# A minibinder against a MarR family regulator

The target is a MarR family winged helix-turn-helix transcriptional regulator from Paenibacillaceae: MQVLISAELAPYRIGSGQYIFLMVIAFQEAITQKALSEKLLIDKTTTAKAIAKLEAESYVRREADPADNRYQLIYLTESGREVVPKVQQALDRVKNKTRKGITDEEYDLMMVSLKKVLRNLSE

The starting binder has 66 residues: QSEKDFIEAIRLYFKARSLAPRAERRARRARRRGRREEAEEEEEIASLLRIIARIAGVLSFGFLPP

Predicted starting complex, target first:
């Protein structure tokens, strides 16, 4: 059973490279591109491209950080606020297919185990 | 809780995704040097890393708070 997140998001013109940023911004508005990159472990260039695409679709906007004019804070637009619930519903459909019958405890154990495998493969 | 789980899964996804090309490059170097067993081991590592990234990506993308 293939998870088709790109197909679920196509009606909103949101690609697999952008929806992660949109949802993090929805959860924590007034965030800088630097903070997004650090939070997600994604390089600054990739982050900037994703934000620019979301801005081009009018889902986010930028304002100068009043505490530090060198940085811009990122906010949802009204269109962004309207699309987030629709994106969330699409993500919930994917989650229901992939996590059916998995408890929170089982999920946590799986993540711990995958992190250990990753660490072993990195040595 | 659910935000932390989401962020951790995304970080696992991107970490695994960043490491797979490194293993692929090591495999190519090993093949150029005639080290078949080393190349096959590195190819297997790259495959496992991409599987981990796919699992983490799928599981993390639907885990957002209501």

Binder helix 1 lies between the target's Ile20 and Lys39 to Ile42 on one side and its Tyr107 to Leu118 on the other. Helix 2 runs from the target's Leu121 toward Arg99 and leads into a short tail. All structures and effects here come from prediction rather than measurement, and real binding may differ.

Each mutant is built on and compared with the incumbent, the best design so far.

## Helix 1 and the tail

Q: Binder Ala9, in helix 1, rests against the target's Met111. What does A9D do?

A: It is predicted to strengthen binding, and the mutant becomes the incumbent. Asp9 keeps the Met111 contact and adds a hydrogen bond to the target's Tyr107. The carboxylate probably suits this spot because it can accept a bond from the tyrosine hydroxyl, which alanine's methyl group cannot.

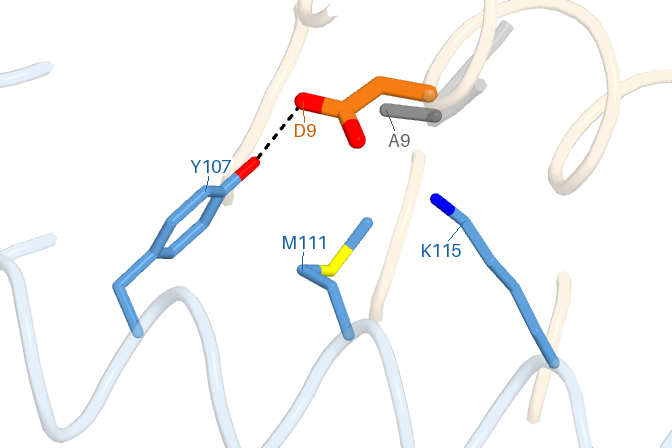
A9D near the target's Tyr107, Met111 and Lys115, with the old side chain in gray, the new one in orange and target residues in blue. Only one of the repeated predictions is pictured each time, with dashes for its possible hydrogen bonds; the discussion ignores those that don't recur across predictions.

Q: Binder Asp9 holds the target's Tyr107 and Met111, while Ile10 meets its Ile20 and Leu40. How do D9V and I10M fare together?

A: The pair is computed to be highly unfavorable, and the incumbent stays. The binder can no longer be placed reliably, so there are no new contacts to interpret. Valine cannot make the aspartate's hydrogen bond and methionine may fit poorly, but neither can be blamed alone.

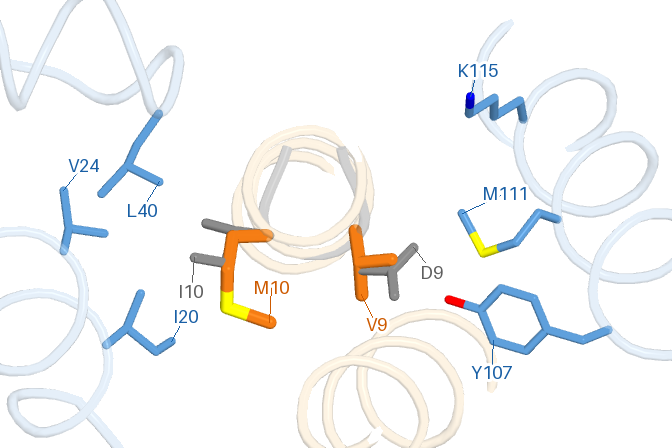
D9V and I10M with the target's Ile20, Leu40, Tyr107 and Met111.

Q: Binder Phe6 lies against the target's Met23 and Phe27, and Pro65 in the tail has no lasting partner. What follows from F6V with P65K?

A: Predicted binding weakens sharply, and both are dropped. The binder settles in a different position, where Val6 has no consistent contact and Lys65 reaches the target's Gln88. Removing a large ring from a nonpolar patch is a plausible cause, though the tail change may contribute.

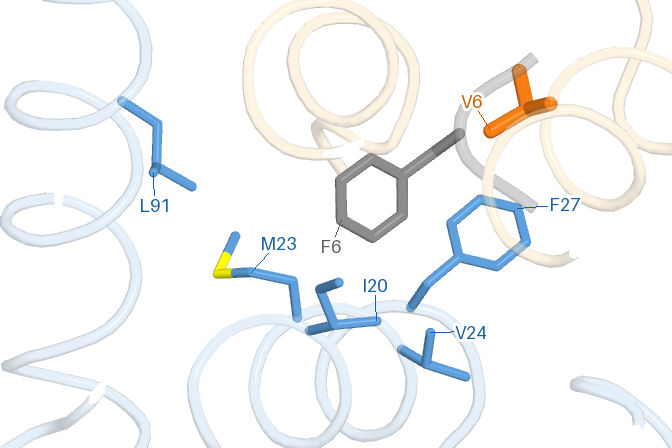
F6V with the target's Ile20, Met23, Val24 and Phe27.

## The ends of helix 2

Q: Binder Gln1 hydrogen bonds to the target's Lys95. Leu59, late in helix 2, touches the target's Thr98 and Met110 and has a backbone hydrogen bond with Arg99. What about Q1D with L59M?

A: This combination is expected to hurt and is not kept. Asp1 loses the Lys95 bond. Met59 retains leucine's partners and also reaches the target's Tyr107, while binder Phe61 loses touch with the target's Ile20. Broader contact at one position evidently does not guarantee a better prediction, and the two changes cannot be separated.

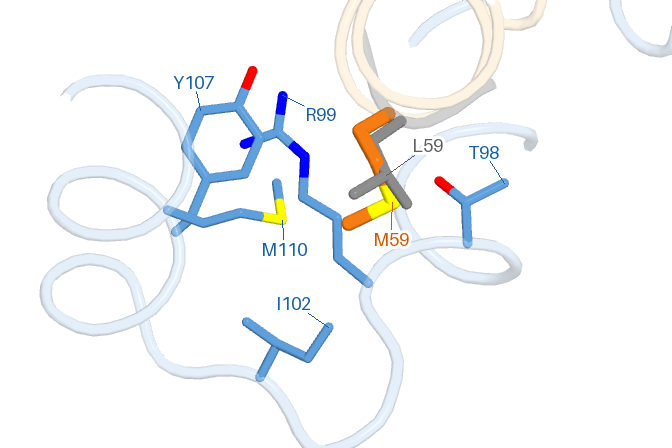
L59M with the target's Thr98, Arg99, Tyr107 and Met110.

Q: Earlier in helix 2, binder Ile45 only grazes the target's Leu121. What is the effect of I45R?

A: The change is computed to be favorable and joins A9D in the incumbent. Arg45 lies against Leu121 and hydrogen bonds to its backbone. Arginine likely suits the end of this target helix because its long stem offers nonpolar contact while its tip can reach an exposed carbonyl. Binder Phe6 also picks up the target's Ile20 and Val24.

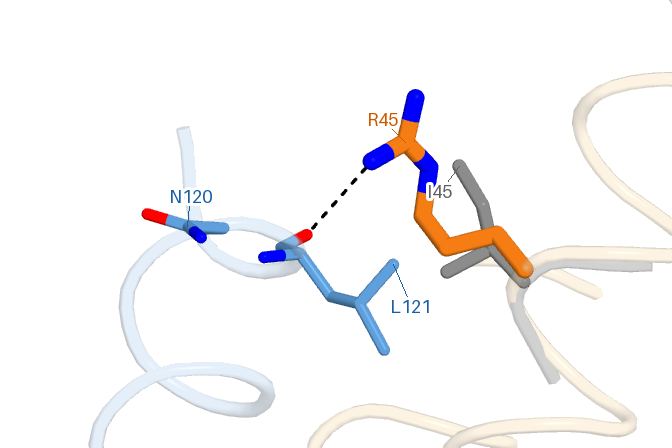
I45R beside the target's Asn120 and Leu121.

Q: Binder Leu59 now touches the target's Thr98, Tyr107 and Met110, with its backbone bonded to Arg99. How does L59V compare?

A: Predicted binding is essentially unchanged, so leucine stays. Val59 keeps Tyr107, Met110 and the backbone bond. It gives up Thr98, but neighboring binder Val58 gains a backbone hydrogen bond there. A smaller nonpolar side chain appears sufficient.

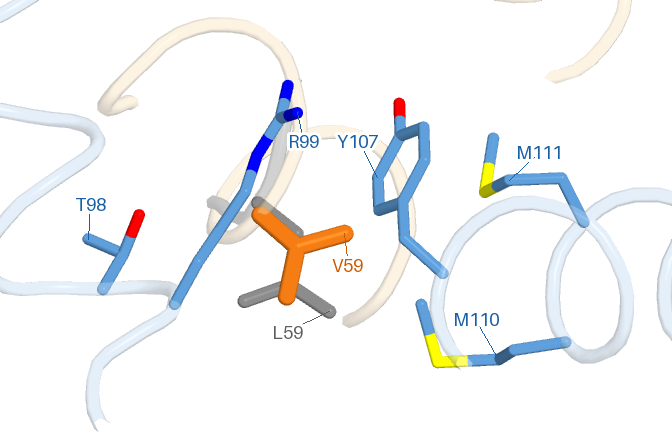
L59V with the target's Thr98, Arg99, Tyr107 and Met110.

## Along both helices and into the tail

Q: Binder Ile7 contacts the target's Val24 and Lys39, and Leu64 in the tail brushes its Gln2 and Val3. What do I7V and L64D do?

A: Together they are computed to be about neutral, and neither is adopted. Val7 trades Val24 for the target's Leu40, Asp64 skims its Met1 and Leu4, and binder Glu3 gains a salt bridge with Lys39. Both positions seem tolerant, although opposing effects could be cancelling.

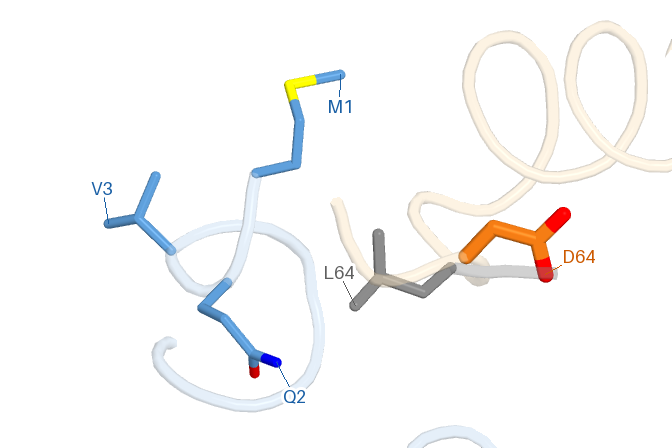
L64D near the target's Met1, Gln2 and Val3.

Q: In the middle of helix 2, binder Ile52 sits against the target's Leu114, Val117 and Leu118. What happens with I52S?

A: It is expected to hurt badly, and isoleucine stays. Ser52 makes only faint contact with Leu114 and Val117, and nearby binder Ile55 loses the target's Met110. Serine probably leaves a gap and puts a hydroxyl among side chains that cannot hydrogen bond to it.

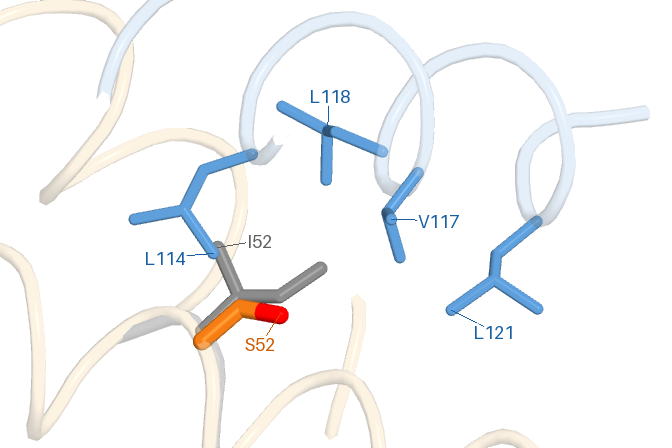
I52S with the target's Leu114, Val117, Leu118 and Leu121.

Q: Binder Ile10 touches the target's Ile20 and Leu40. Arg11 runs along the target's Lys39, Leu40 and Leu41, hydrogen bonding to the backbone of Glu38 and Lys39. What comes of I10A with R11Q?

A: The pair is predicted to strengthen binding, and both enter the incumbent. Ala10 has only light contact with its old partners, while Gln11 keeps Leu40, Leu41 and the Lys39 backbone bond. Binder Phe14 gains the target's Leu40, and Phe61 gains its Tyr19. Smaller side chains may let the helix seat better, or removing a positive charge near Lys39 may help, but neither change is tested alone.

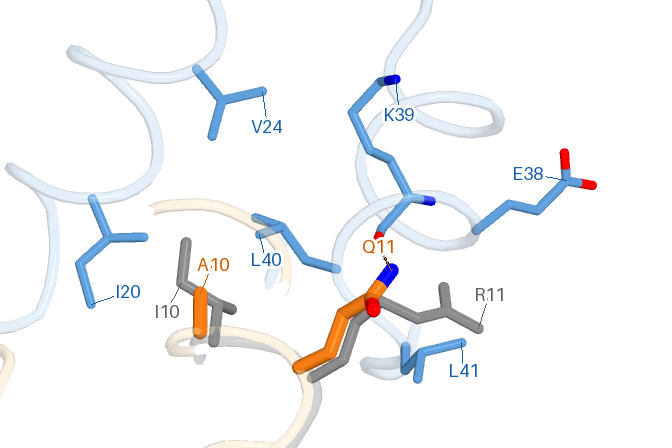
I10A and R11Q with the target's Ile20, Glu38, Lys39, Leu40 and Leu41.

## Around the target's Tyr19 and Ile20

Q: Binder Phe63, in the tail, nestles among the target's Ile5, Ser16, Tyr19 and Ile20. What does F63S do?

A: The change is computed to be unfavorable and is set aside. Ser63 hydrogen bonds to the backbone of the target's Val3 but loses the ring's contacts. The new bond apparently cannot repay the loss of so much nonpolar surface.

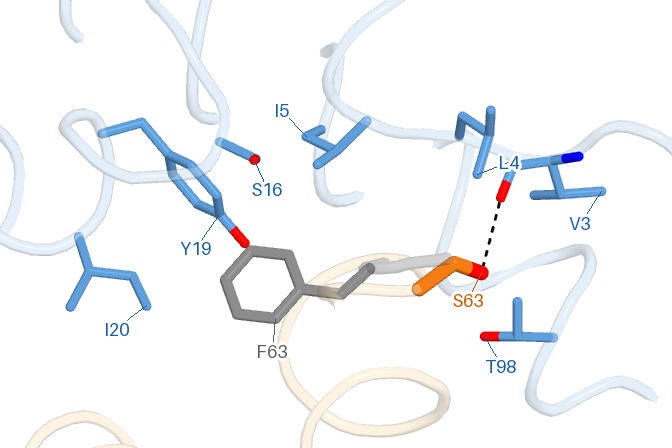
F63S with the target's Val3, Ile5, Ser16, Tyr19 and Ile20.

Q: Binder Phe61 ends helix 2 against the target's Tyr19 and Ile20, with a backbone hydrogen bond to Tyr19. How does F61W fare?

A: It is predicted to weaken binding greatly, so phenylalanine remains. Trp61 touches the same residues, but the Tyr19 bond disappears, as does the backbone pairing of binder Gly62 with the target's Ile5. The larger ring probably pushes the neighboring backbone out of place.

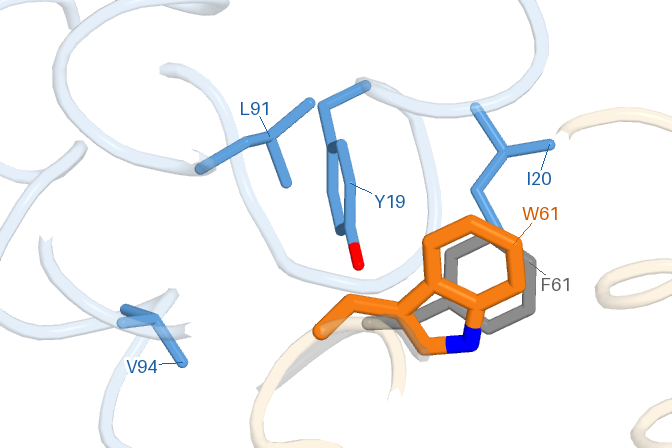
F61W with the target's Tyr19, Ile20, Leu91 and Val94.

## Around the target's Met111 and Lys115

Q: Binder Leu12, in helix 1, meets the target's Met111, Leu114, Lys115 and Leu118. Leu59 still contacts its Thr98, Arg99, Tyr107 and Met110. What is the result of L12F with L59S?

A: The mutant is computed to be strongly unfavorable and is discarded. Phe12 keeps leucine's partners, but the binder moves, and Ser59 now meets Tyr107 and Met111. Binder Glu8 loses its salt bridge with Lys115, and Asp9 loses Tyr107 and Met111. Extra bulk at 12, lost nonpolar contact at 59, or both could be responsible.

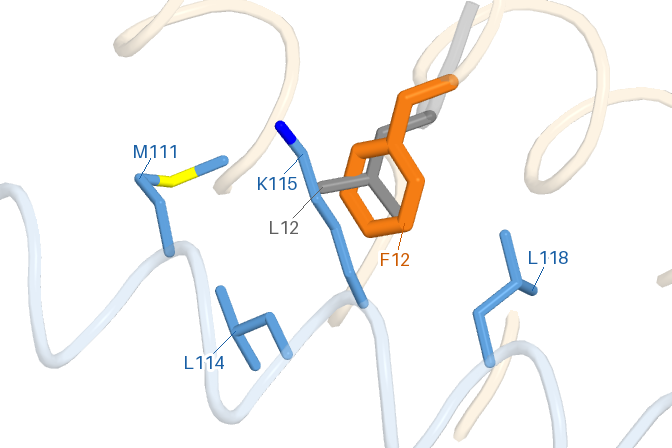
L12F with the target's Met111, Leu114, Lys115 and Leu118.

Q: Binder Glu8 forms a salt bridge with the target's Lys115. What does reversing its charge with E8R do?

A: Little difference in binding is expected, and glutamate stays. Arg8 pairs with the target's Asp108 instead, while binder Asp9 loses a salt bridge it has in the incumbent with Lys115. With both charges on offer nearby, this position can apparently carry either sign.

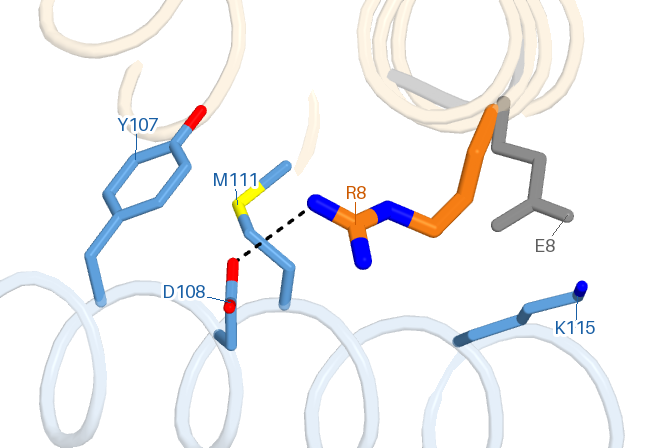
E8R with the target's Asp108, Met111 and Lys115.

Q: In the incumbent, binder Asp9 hydrogen bonds to the target's Tyr107, touches Met111 and pairs with Lys115. What about D9S?

A: The change is expected to hurt, so aspartate is retained. Ser9 preserves only the Tyr107 bond, and the binder's tail loses contact with the target's Ile5 and Ser16. That hydrogen bond alone seems insufficient, and aspartate's greater reach and charge probably add to it.

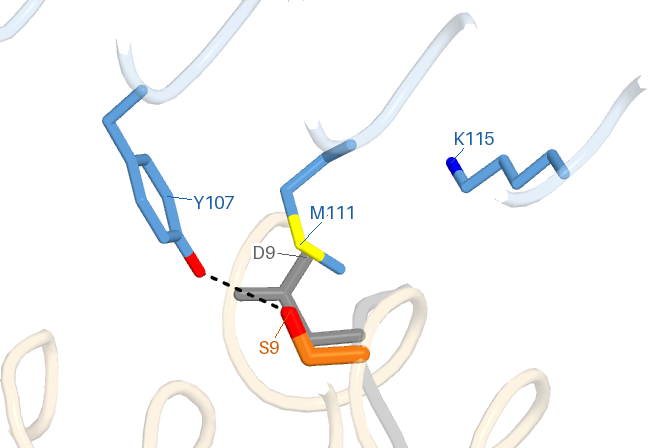
D9S with the target's Tyr107, Met111 and Lys115.

## The end of helix 2

Q: Binder Leu59 rests among the target's Thr98, Tyr107 and Met110 and keeps its backbone bond with Arg99. What does L59N do?

A: A large loss of binding is predicted, and the incumbent stands. The binder adopts another position, leaving Asn59 without a stable partner. Asparagine is close to leucine in size, and the smaller valine is tolerated, so polarity is the likely problem. That also fits the mutant containing L59S.

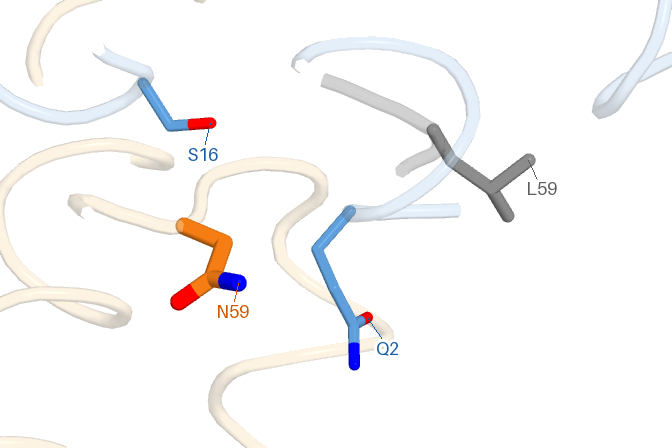
L59N, with the old binder overlaid on the new pose and the target's Gln2 and Ser16 drawn.

Q: Binder Phe61 lies against the target's Tyr19 and Ile20 and bonds to Tyr19 through its backbone. How does F61M compare?

A: It is computed to be unfavorable and is not carried forward. Met61 keeps the backbone bond and Ile20 but no longer packs against Tyr19. Taken with the larger penalty for tryptophan, this suggests a site that prefers a flat ring of phenylalanine's size.

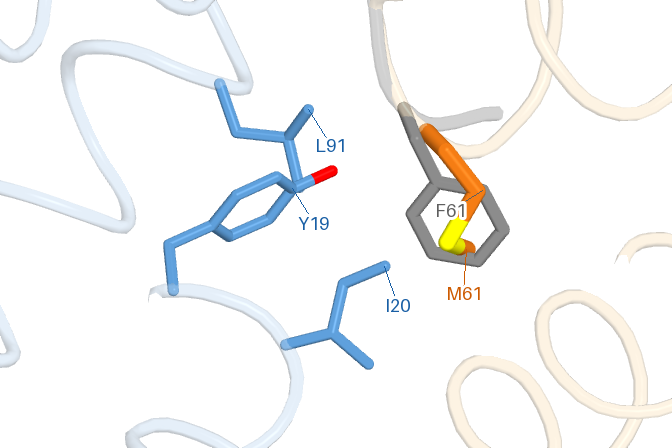
F61M with the target's Tyr19, Ile20 and Leu91.

Q: Binder Val58 leans on the target's Thr98. What follows from V58Q?

A: Predicted binding weakens, and valine stays. Gln58 hydrogen bonds to the target's Gln2 and makes a backbone bond with Thr98, while binder Asp9 loses its Lys115 salt bridge. These contacts do not clearly explain the result, though valine's compact nonpolar fit may be worth more than the new bonds.

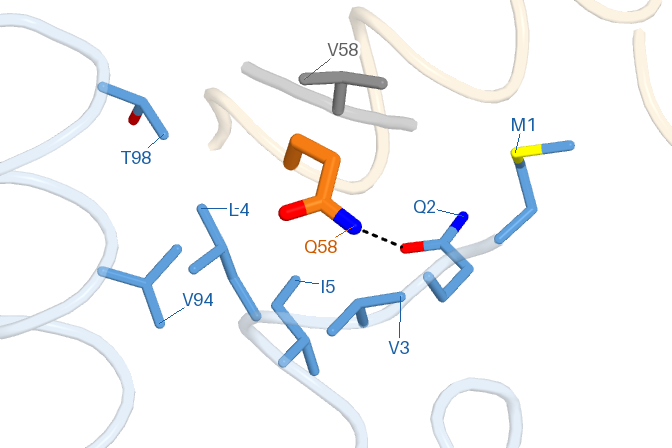
V58Q with the target's Gln2, Val94 and Thr98.

## What this target wants

The best design carries A9D, I10A, R11Q and I45R. It has a confidently modelled interface and is predicted to bind far better than the start: QSEKDFIEDAQLYFKARSLAPRAERRARRARRRGRREEAEEEEERASLLRIIARIAGVLSFGFLPP

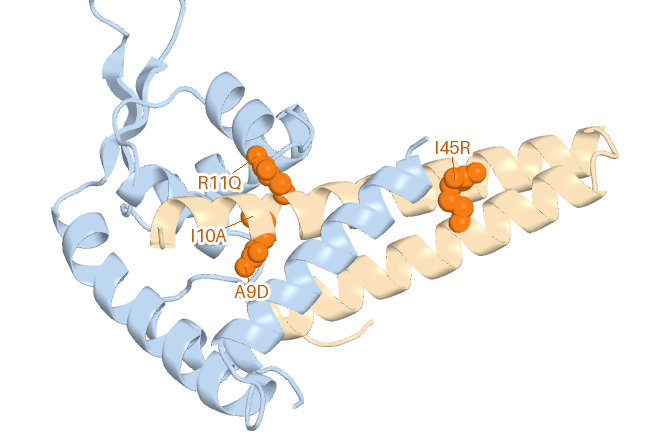
The final complex, with the target in pale blue, the binder in pale orange and side chains that differ from the start as orange spheres.

The predictions favor a closely fitted nonpolar core. Binder Ile52 suits the target's Leu114, Val117 and Leu118, and position 59 needs leucine or valine against its Tyr107 and Met110. Phe61 and Phe63 cover the target's Tyr19 and Ile20. Phe6 and Leu12 also look worth keeping, though each is altered only alongside another change.

Around that core, the predictions favor polar side chains that also pack: Asp9 at the target's Tyr107, Met111 and Lys115, Arg45 at its Leu121, and Gln11, paired with a small Ala10, beside its Lys39 to Leu41. Binder position 8 accepts either charge, and positions 7 and 64 appear flexible.

They disfavor small polar residues at binder positions 52, 59 and 63, tryptophan or methionine at 61, serine at 9 and glutamine at 58. On this surface, a new hydrogen bond is expected to help when it adds to existing packing, and to be a poor trade when it replaces it.